# A nanobody against a bacterial peptidyl-prolyl cis-trans isomerase

A phenylalanine on a helix is the landmark of this site on the target, a bacterial peptidyl-prolyl cis-trans isomerase. The binder is a nanobody. All structures and effects on binding described here come from computation, not experiment.

Target: MKQLLATLILVFTLACPTLAQDGPRVLIETNKGDILLALDAKTAPKTVANFLRYVESGLYNGTIFHRVIKGFMIQGGGMTGDMQPKPTQAPVINEADNGLKNKVGTIAMARTQDPHSATSQFFINVADNAFLDHKAKSPPGWGYCVFGKVIEGMDVVRAIEKVDTMAKAGHIDVPNTPVVIKRASLASDTTAGEKTSDSQKEKKK

Starting nanobody: QVQLVETGGGLVQPGGSLRLSCTASGFDFDNYIITWYRQAPGKQRELVAVISFEEQEYNYTDSVRGRFTISRDNTKNMVYLQMNSLKPEDTAVYYCNVAMGDSWGQGTQVTVSS

Here is the predicted structure of the unmutated complex.
Amino acid sequence: MKQLLATLILVFTLACPTLAQDGPRVLIETNKGDILLALDAKTAPKTVANFLRYVESGLYNGTIFHRVIKGFMIQGGGMTGDMQPKPTQAPVINEADNGLKNKVGTIAMARTQDPHSATSQFFINVADNAFLDHKAKSPPGWGYCVFGKVIEGMDVVRAIEKVDTMAKAGHIDVPNTPVVIKRASLASDTTAGEKTSDSQKEKKK
Amino acid sequence: QVQLVETGGGLVQPGGSLRLSCTASGFDFDNYIITWYRQAPGKQRELVAVISFEEQEYNYTDSVRGRFTISRDNTKNMVYLQMNSLKPEDTAVYYCNVAMGDSWGQGTQVTVSS
């Protein structure tokens, strides 16, 4: 009976372009609801690999959206609820010169003023922020690298955008009640008819 | 030391005008994107306007579009926010910052009251 499912999967050989054009998907589960991301590994390959490394290591689990500015963006993935940074690895090169734009619903890497300083922190644009786009290979012109977009849960992103904020532990624009990333995980489109879930995966092995 | 200083706030009647100034010091700000934000009492901070460093690329939140104009003079390290047709709901402390900056100045109070 195992061969029936293998046979169905092998039919994909004729539909390869349809499935192969989807990038990796990541489910971010928050205490405000779930956000599903589609990542653009073809256009931002090093940035996506960096993000997936942190997803798979569990670094994002227990981090918060620690900086929220209405009409602009929500930023997270670097700090716990006590406003302590989590340790990260070497920075990733800035791929913002790839043509992807900081449009509403896109995810991009946060960084310092050094263009090549991004590690784990990211933000989701809640407006079209063209001023963040790549203009030139210079410190002020590098922009912020988009590497994917929200494909489900933009209503959750909007709910996070609208929370009350305060100053906390030397930071400002911090949500009064922490918005916690409970888990970030690879979303799988395993076997026909399956849907992505971090608790409902029907793994065979 | 790095500072962004907002000036030009005040009390105006509805329909009036004010021009805010943002003066940057402490390092080369000619090549930075400058943003204006506002925060009304008891409300969260919101983005108002943004201007690019080398071009006159700009954007506005919907509630001020057509009434506010952002501009810059890189020879003076200044960014301006011209606010026309002011309404009571524009009452707030106004702040400027570099894009994605997380350090804030004192801001400048704008009060629109009859």

Numbering runs sequentially along each chain, without an antibody scheme. Each mutant is built from and compared with the incumbent, the best design so far. Mutations are always in the binder.

## CDR2, CDR1 and the target's Lys135 loop

Problem: Lysine goes in place of Glu57, which has no steady target contact. Does this make a weaker binder?

Solution: Yes, it is predicted to be weaker. Lys57 makes no steady contact either, and distant binder Gln44 loses its hydrogen bond to target Val163. Positive charge may be unwelcome near target Lys135, though the contacts do not establish this.

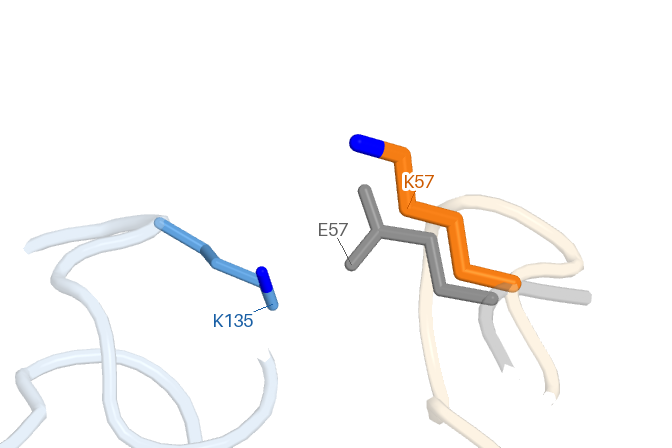
Lysine in place of Glu57 near target Lys135, with the old side chain gray, the new one orange and target residues blue. The close-ups each come from a single predicted structure, whose polar contacts are dashed; the text goes by what most predictions agree on, which may be fewer bonds.

Problem: Glutamine goes in place of Glu54, which grazes target Lys135. Is binding tighter, looser or the same?

Solution: About the same, by prediction. Gln54 makes no steady contact, so the faint contact and the charge seem dispensable. The incumbent stays.

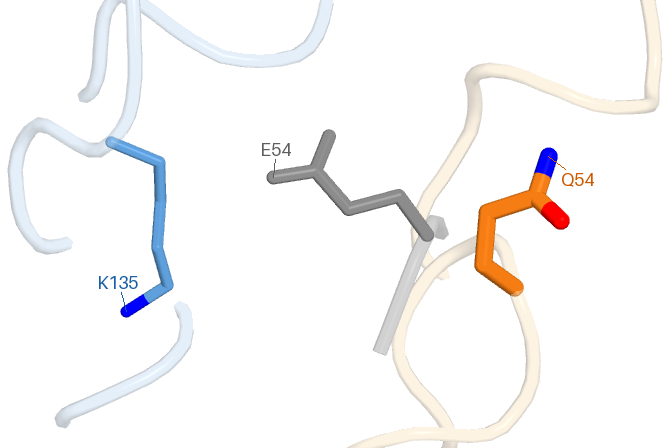
Glutamine in place of Glu54, with target Lys135.

Problem: Aspartate goes in place of Asn31, which rests on target Pro140, and arginine in place of Phe53, which rests on Lys135 and Pro140. Should we expect a boost?

Solution: No, expect a decline. Asp31 keeps its contact, while Arg53 only brushes target Ala136, Ser138 and Gly141. Losing the aromatic packing is a plausible cause, but neither mutation is tested alone.

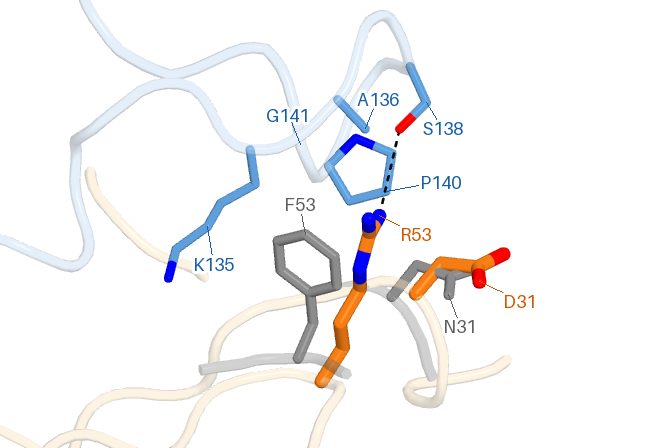
Arginine in place of Phe53 and aspartate in place of Asn31, with target Lys135, Pro140 and neighbors.

## Around the target's Phe131

Problem: Leucine goes in place of Thr35, which is in faint contact with target Phe131. Is binding lost?

Solution: Yes, predicted binding declines. Leu35 packs against Phe131, and binder Ala99 gains a backbone hydrogen bond to target Tyr144. However, binder Glu46 loses its packing on target Lys70, and Leu47 its backbone bond there. The added bulk may shift the nanobody off its framework contacts.

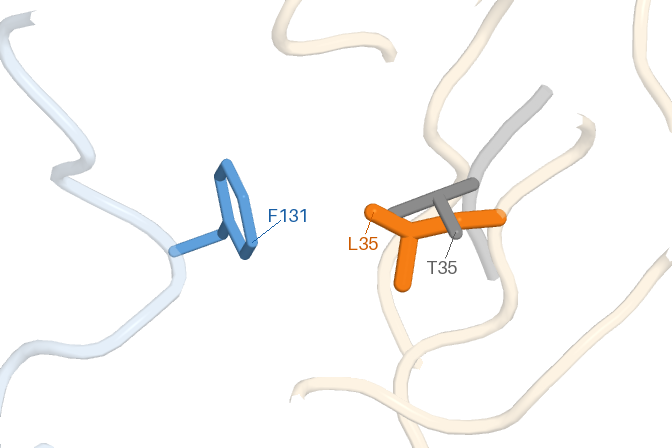
Leucine in place of Thr35, with target Phe131.

Problem: Aspartate goes in place of Ser52, which has no lasting contact with the target. Does this leave binding intact?

Solution: Yes, and it improves predicted binding. Asp52 forms a salt bridge with target Lys135, so pairing opposite charges probably explains the gain. This mutant becomes the incumbent.

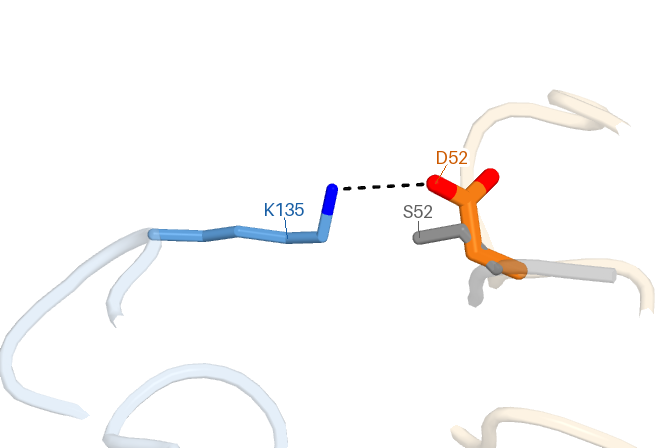
Aspartate in place of Ser52, with target Lys135.

Problem: Methionine goes in place of Val50, which lies against target Phe131. Might this weaken the binder?

Solution: Yes, it is predicted to be far weaker. The complex has no reliable modelled arrangement, so new contacts cannot be read. The longer side chain may not fit where compact valine does.

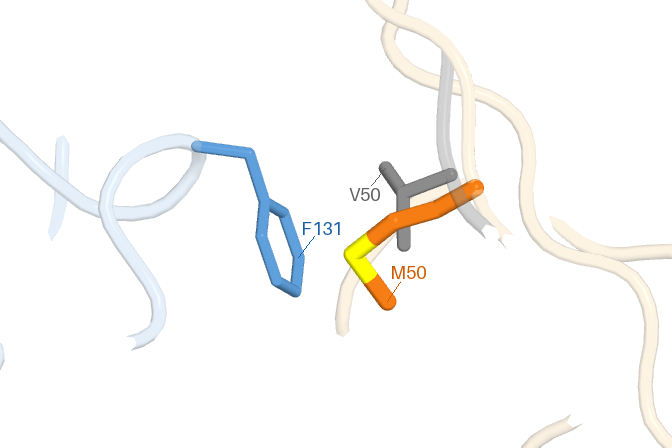
Methionine in place of Val50, with target Phe131.

Problem: Glutamine goes in place of Ile33 and glycine in place of Val50. Both old residues touch target Phe131. Tighter, looser or the same?

Solution: Looser, as modelled. Gln33 still meets Phe131, but Gly50 has no steady contact, and binder Phe53 leaves target Pro140. New packing elsewhere does not compensate. Removing valine's nonpolar surface may hurt, though the glutamine could share the blame.

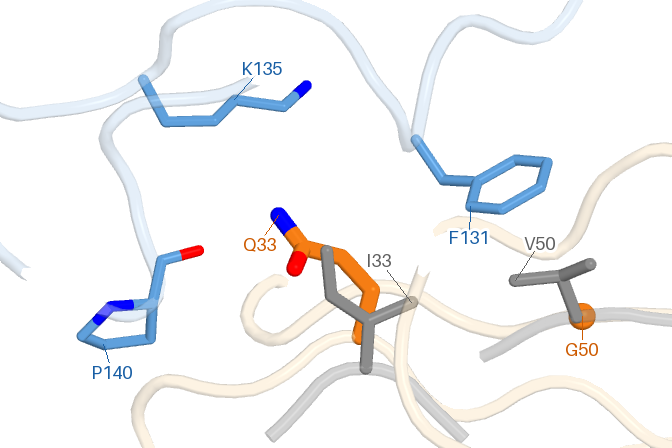
Glutamine in place of Ile33 and glycine in place of Val50, with target Phe131, Lys135 and Pro140.

## CDR3 and the target's Arg67

Problem: Serine goes in place of Gly101, whose backbone hydrogen-bonds to target Arg67. Is a boost likely?

Solution: No, expect essentially no change. Ser101 keeps the bond, which needs no particular side chain, and binder Asp102 now leans on Arg67. Glycine stays in the incumbent.

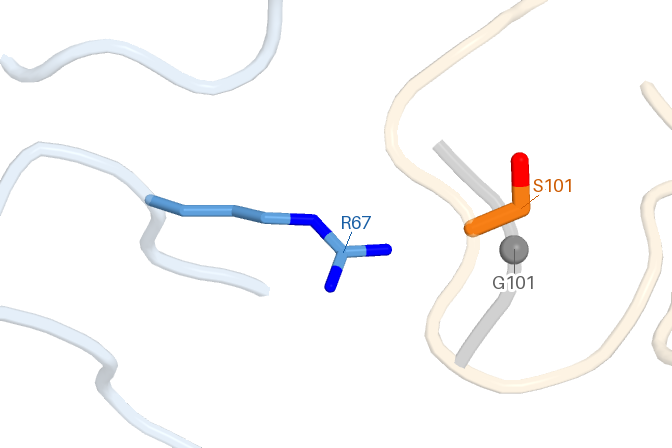
Serine in place of Gly101, with target Arg67.

## Along the target's Asp128 to Gly141 stretch

Problem: Leucine goes in place of Phe53, which touches target Lys135, Pro140 and Gly141. Tryptophan goes in place of Tyr58, which in the incumbent packs against target Ala130 and Phe131 and hydrogen-bonds to Lys135. Is binding lost?

Solution: Yes, predicted binding falls steeply. Leu53 keeps only Pro140, Trp58 has no steady contact, and binder Asn59 loses target Asn129 and Phe131. The original rings apparently suit this surface better, but their contributions cannot be separated.

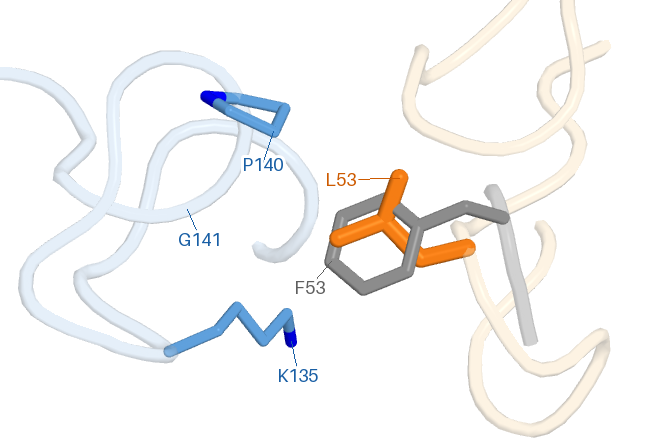
Leucine in place of Phe53, with target Lys135, Pro140 and Gly141.

Problem: Aspartate goes in place of Asn59, which hydrogen-bonds to target Asn129 and the Asp128 backbone and rests on Phe131. Does binding stay intact?

Solution: No, it is predicted to be severely impaired. Asp59 merely grazes Asp128. Aspartate has asparagine's shape, but its side chain cannot donate hydrogen bonds and brings negative charge toward an acidic residue, which probably explains the loss.

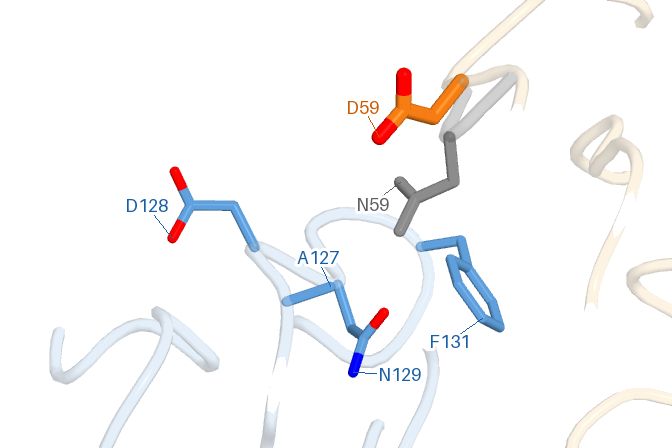
Aspartate in place of Asn59, with target Ala127, Asp128, Asn129 and Phe131.

Problem: Histidine goes in place of Tyr58, the partner of target Ala130, Phe131 and Lys135. Asparagine goes in place of Asp102, which brushes target Arg67. Is this a weaker binder?

Solution: Yes, weaker by prediction. Asn102 still brushes Arg67, while His58 makes no steady contact and binder Asn59 loses its bond to target Asp128. The contacts point toward losing tyrosine, although the charge removed at 102 may also matter.

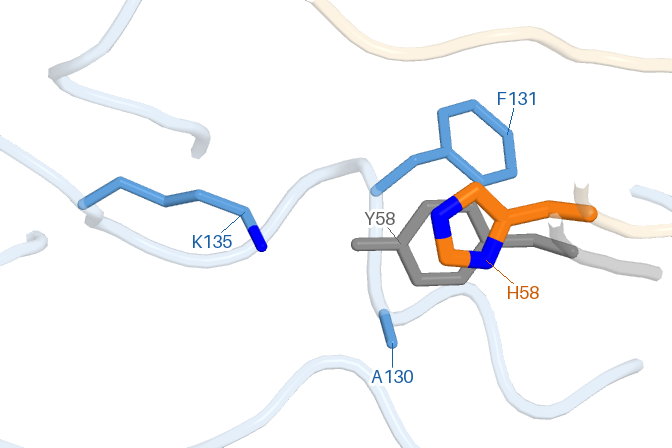
Histidine in place of Tyr58, with target Ala130, Phe131 and Lys135.

Problem: Methionine goes in place of Asn31, which sits against target Pro140. What is the verdict: tighter, looser or the same?

Solution: Computed binding is about the same. Met31 touches Pro140, as asparagine and aspartate do, so this contact seems undemanding. The incumbent keeps asparagine.

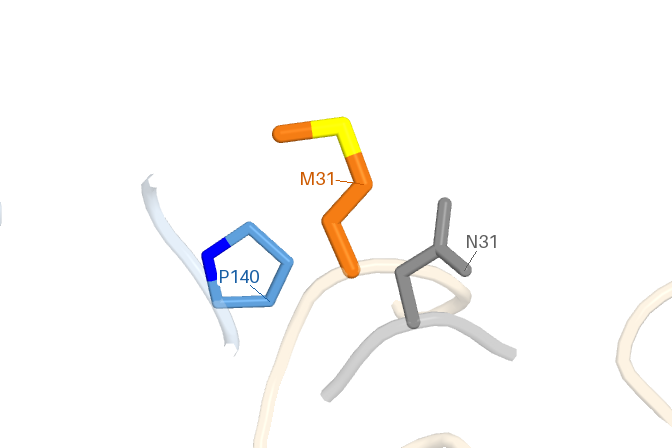
Methionine in place of Asn31, with target Pro140.

Problem: Tyrosine goes in place of Asn59, which contacts target Asp128, Asn129 and Phe131. Should this boost binding?

Solution: No, expect a large decline. Tyr59 loses all those partners and only skims target Gly71. Together with the aspartate mutant, this suggests that the position needs both asparagine's small size and its neutral amide.

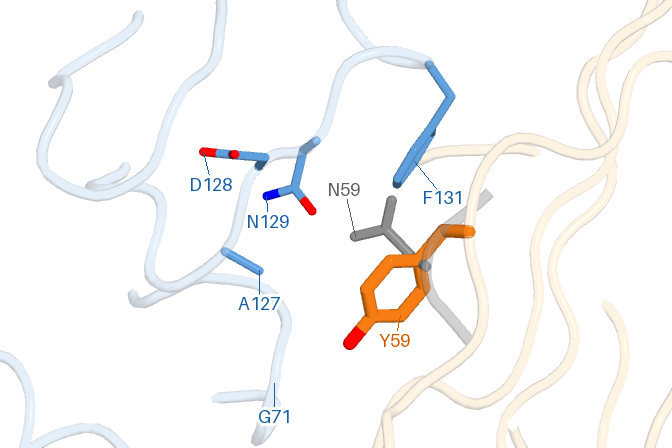
Tyrosine in place of Asn59, with target Gly71, Asp128, Asn129 and Phe131.

Problem: Glutamate goes in place of Asp52, which forms a salt bridge with target Lys135. Is binding lost?

Solution: Yes, predicted binding drops sharply. Glu52 keeps the bridge, packs against target Phe131 and hydrogen-bonds to its backbone. Yet binder Tyr58 loses Phe131, and Asn59 loses its bond to target Asn129. One extra methylene apparently unsettles neighbors worth more than the new contacts.

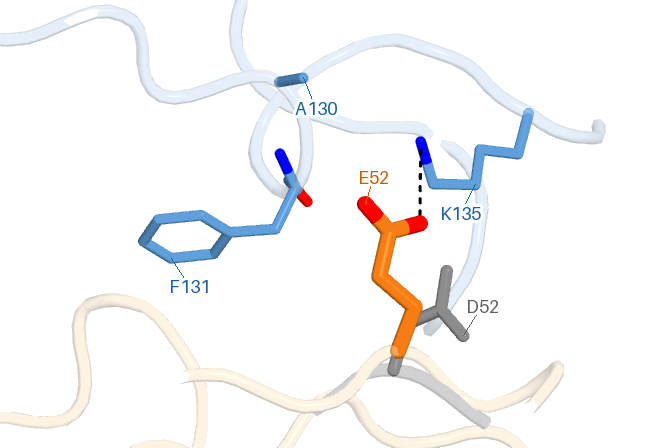
Glutamate in place of Asp52, with target Ala130, Phe131 and Lys135.

Problem: Leucine goes in place of Phe53 and arginine in place of Tyr58. The old rings cover target Lys135, Pro140, Gly141, Ala130 and Phe131 between them. Does binding survive intact?

Solution: No, modelled binding is greatly impaired. Neither new residue holds a steady contact, and binder Asn59 loses its hydrogen bonds and packing. Every replacement of Tyr58 coincides with losses at Asn59, suggesting that tyrosine supports its neighbor, though it is never mutated alone.

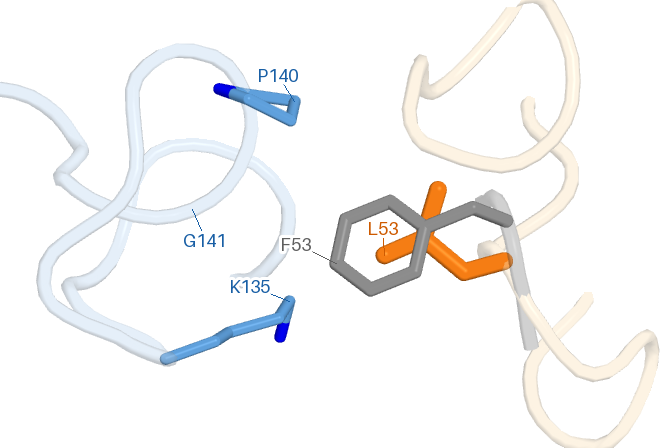
Leucine in place of Phe53, with target Lys135, Pro140 and Gly141.

## The CDRs facing the target's Phe131 helix

Problem: Threonine goes in place of Gln56, which has no steady contact, and proline in place of Ala99, which touches target Phe131. Does the binder get weaker?

Solution: Not weaker; it is predicted to be stronger, and both mutations enter the incumbent. Thr56 has no steady contact, Pro99 still touches Phe131, and binder Met100 loses target Leu132. The contacts do not explain the gain. Proline may stiffen CDR3 usefully, but neither mutation can be credited alone.

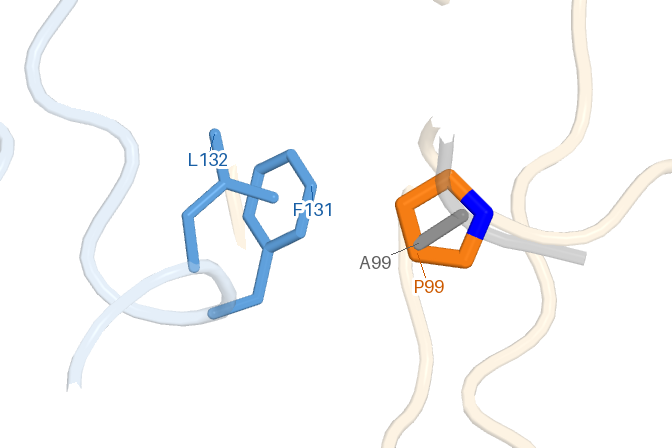
Proline in place of Ala99, with target Phe131 and Leu132.

Problem: Alanine goes in place of Ile33, which packs against target Phe131. Is binding tighter, looser or the same?

Solution: Tighter, by prediction, making this the incumbent. Ala33 has no steady contact, so the gain must be explained indirectly. Less bulk may let the surrounding residues settle around Phe131, room that the earlier glutamine would not provide.

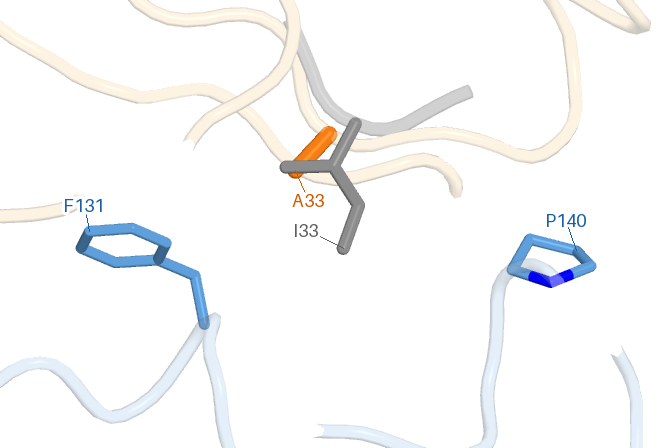
Alanine in place of Ile33, with target Phe131 and Pro140.

Problem: Tyrosine goes in place of Pro99, which rests on target Phe131. Should we expect a boost?

Solution: No, expect a steep decline. Tyr99 reaches target Phe131, Leu132 and Tyr144, but binder Met100 loses its backbone hydrogen bond to target Arg67 and its packing on Met73. The large ring probably displaces Met100, whereas alanine and proline leave it room.

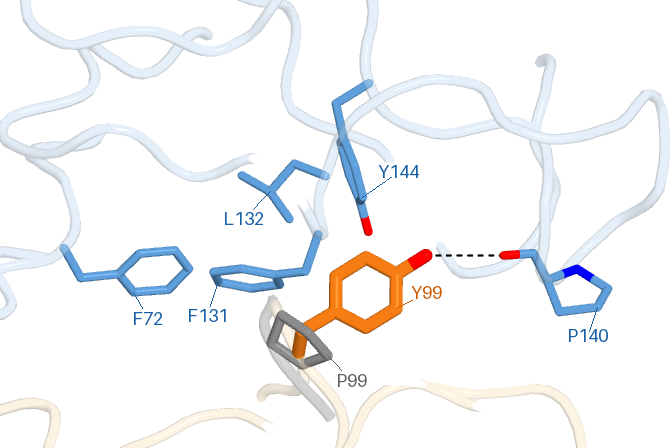
Tyrosine in place of Pro99, with target Phe72, Phe131, Leu132, Pro140 and Tyr144.

## The whole interface

The best design carries alanine in place of Ile33, aspartate in place of Ser52, threonine in place of Gln56 and proline in place of Ala99. Its predicted binding is far better than the start's, with a confidently modelled interface.

Final nanobody: QVQLVETGGGLVQPGGSLRLSCTASGFDFDNYAITWYRQAPGKQRELVAVIDFEETEYNYTDSVRGRFTISRDNTKNMVYLQMNSLKPEDTAVYYCNVPMGDSWGQGTQVTVSS

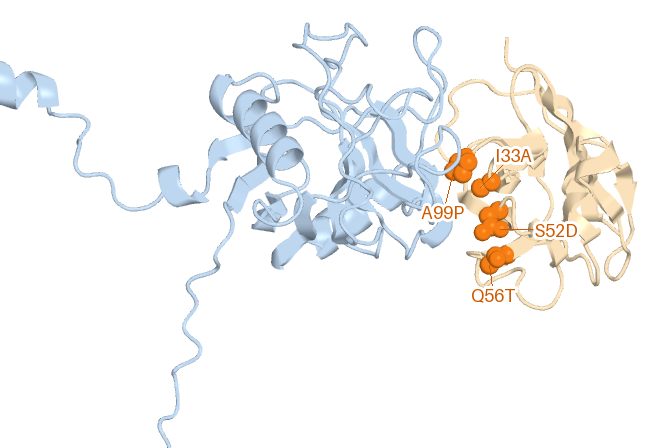
The final complex, with the target pale blue, the binder pale orange and side chains that differ from the start as orange spheres.

## What this target wants

The predictions favor compact binder residues around target Phe131: valine at 50, alanine at 33, threonine at 35 and proline at 99, the last introduced together with Thr56. In CDR2 they favor Asn59's neutral amide against target Asp128 and Asn129, and probably the rings of Phe53 and Tyr58. Aspartate is preferred at 52, although its salt bridge to target Lys135 is not evident in the final model.

Other modelled supports are never mutated. Binder Met100 packs against target Phe72, Met73, Phe123 and Tyr144, while framework residues 44 to 47 hold target Lys70 and binder Arg45 pairs with target Asp173. Binder positions 31, 54 and 101 tolerate the single changes tried.

The predictions argue against lysine at 57, aspartate or tyrosine at 59, and larger side chains at 35, 50, 52 and 99. Extra contact with Phe131 is a poor trade when it costs established hydrogen bonds.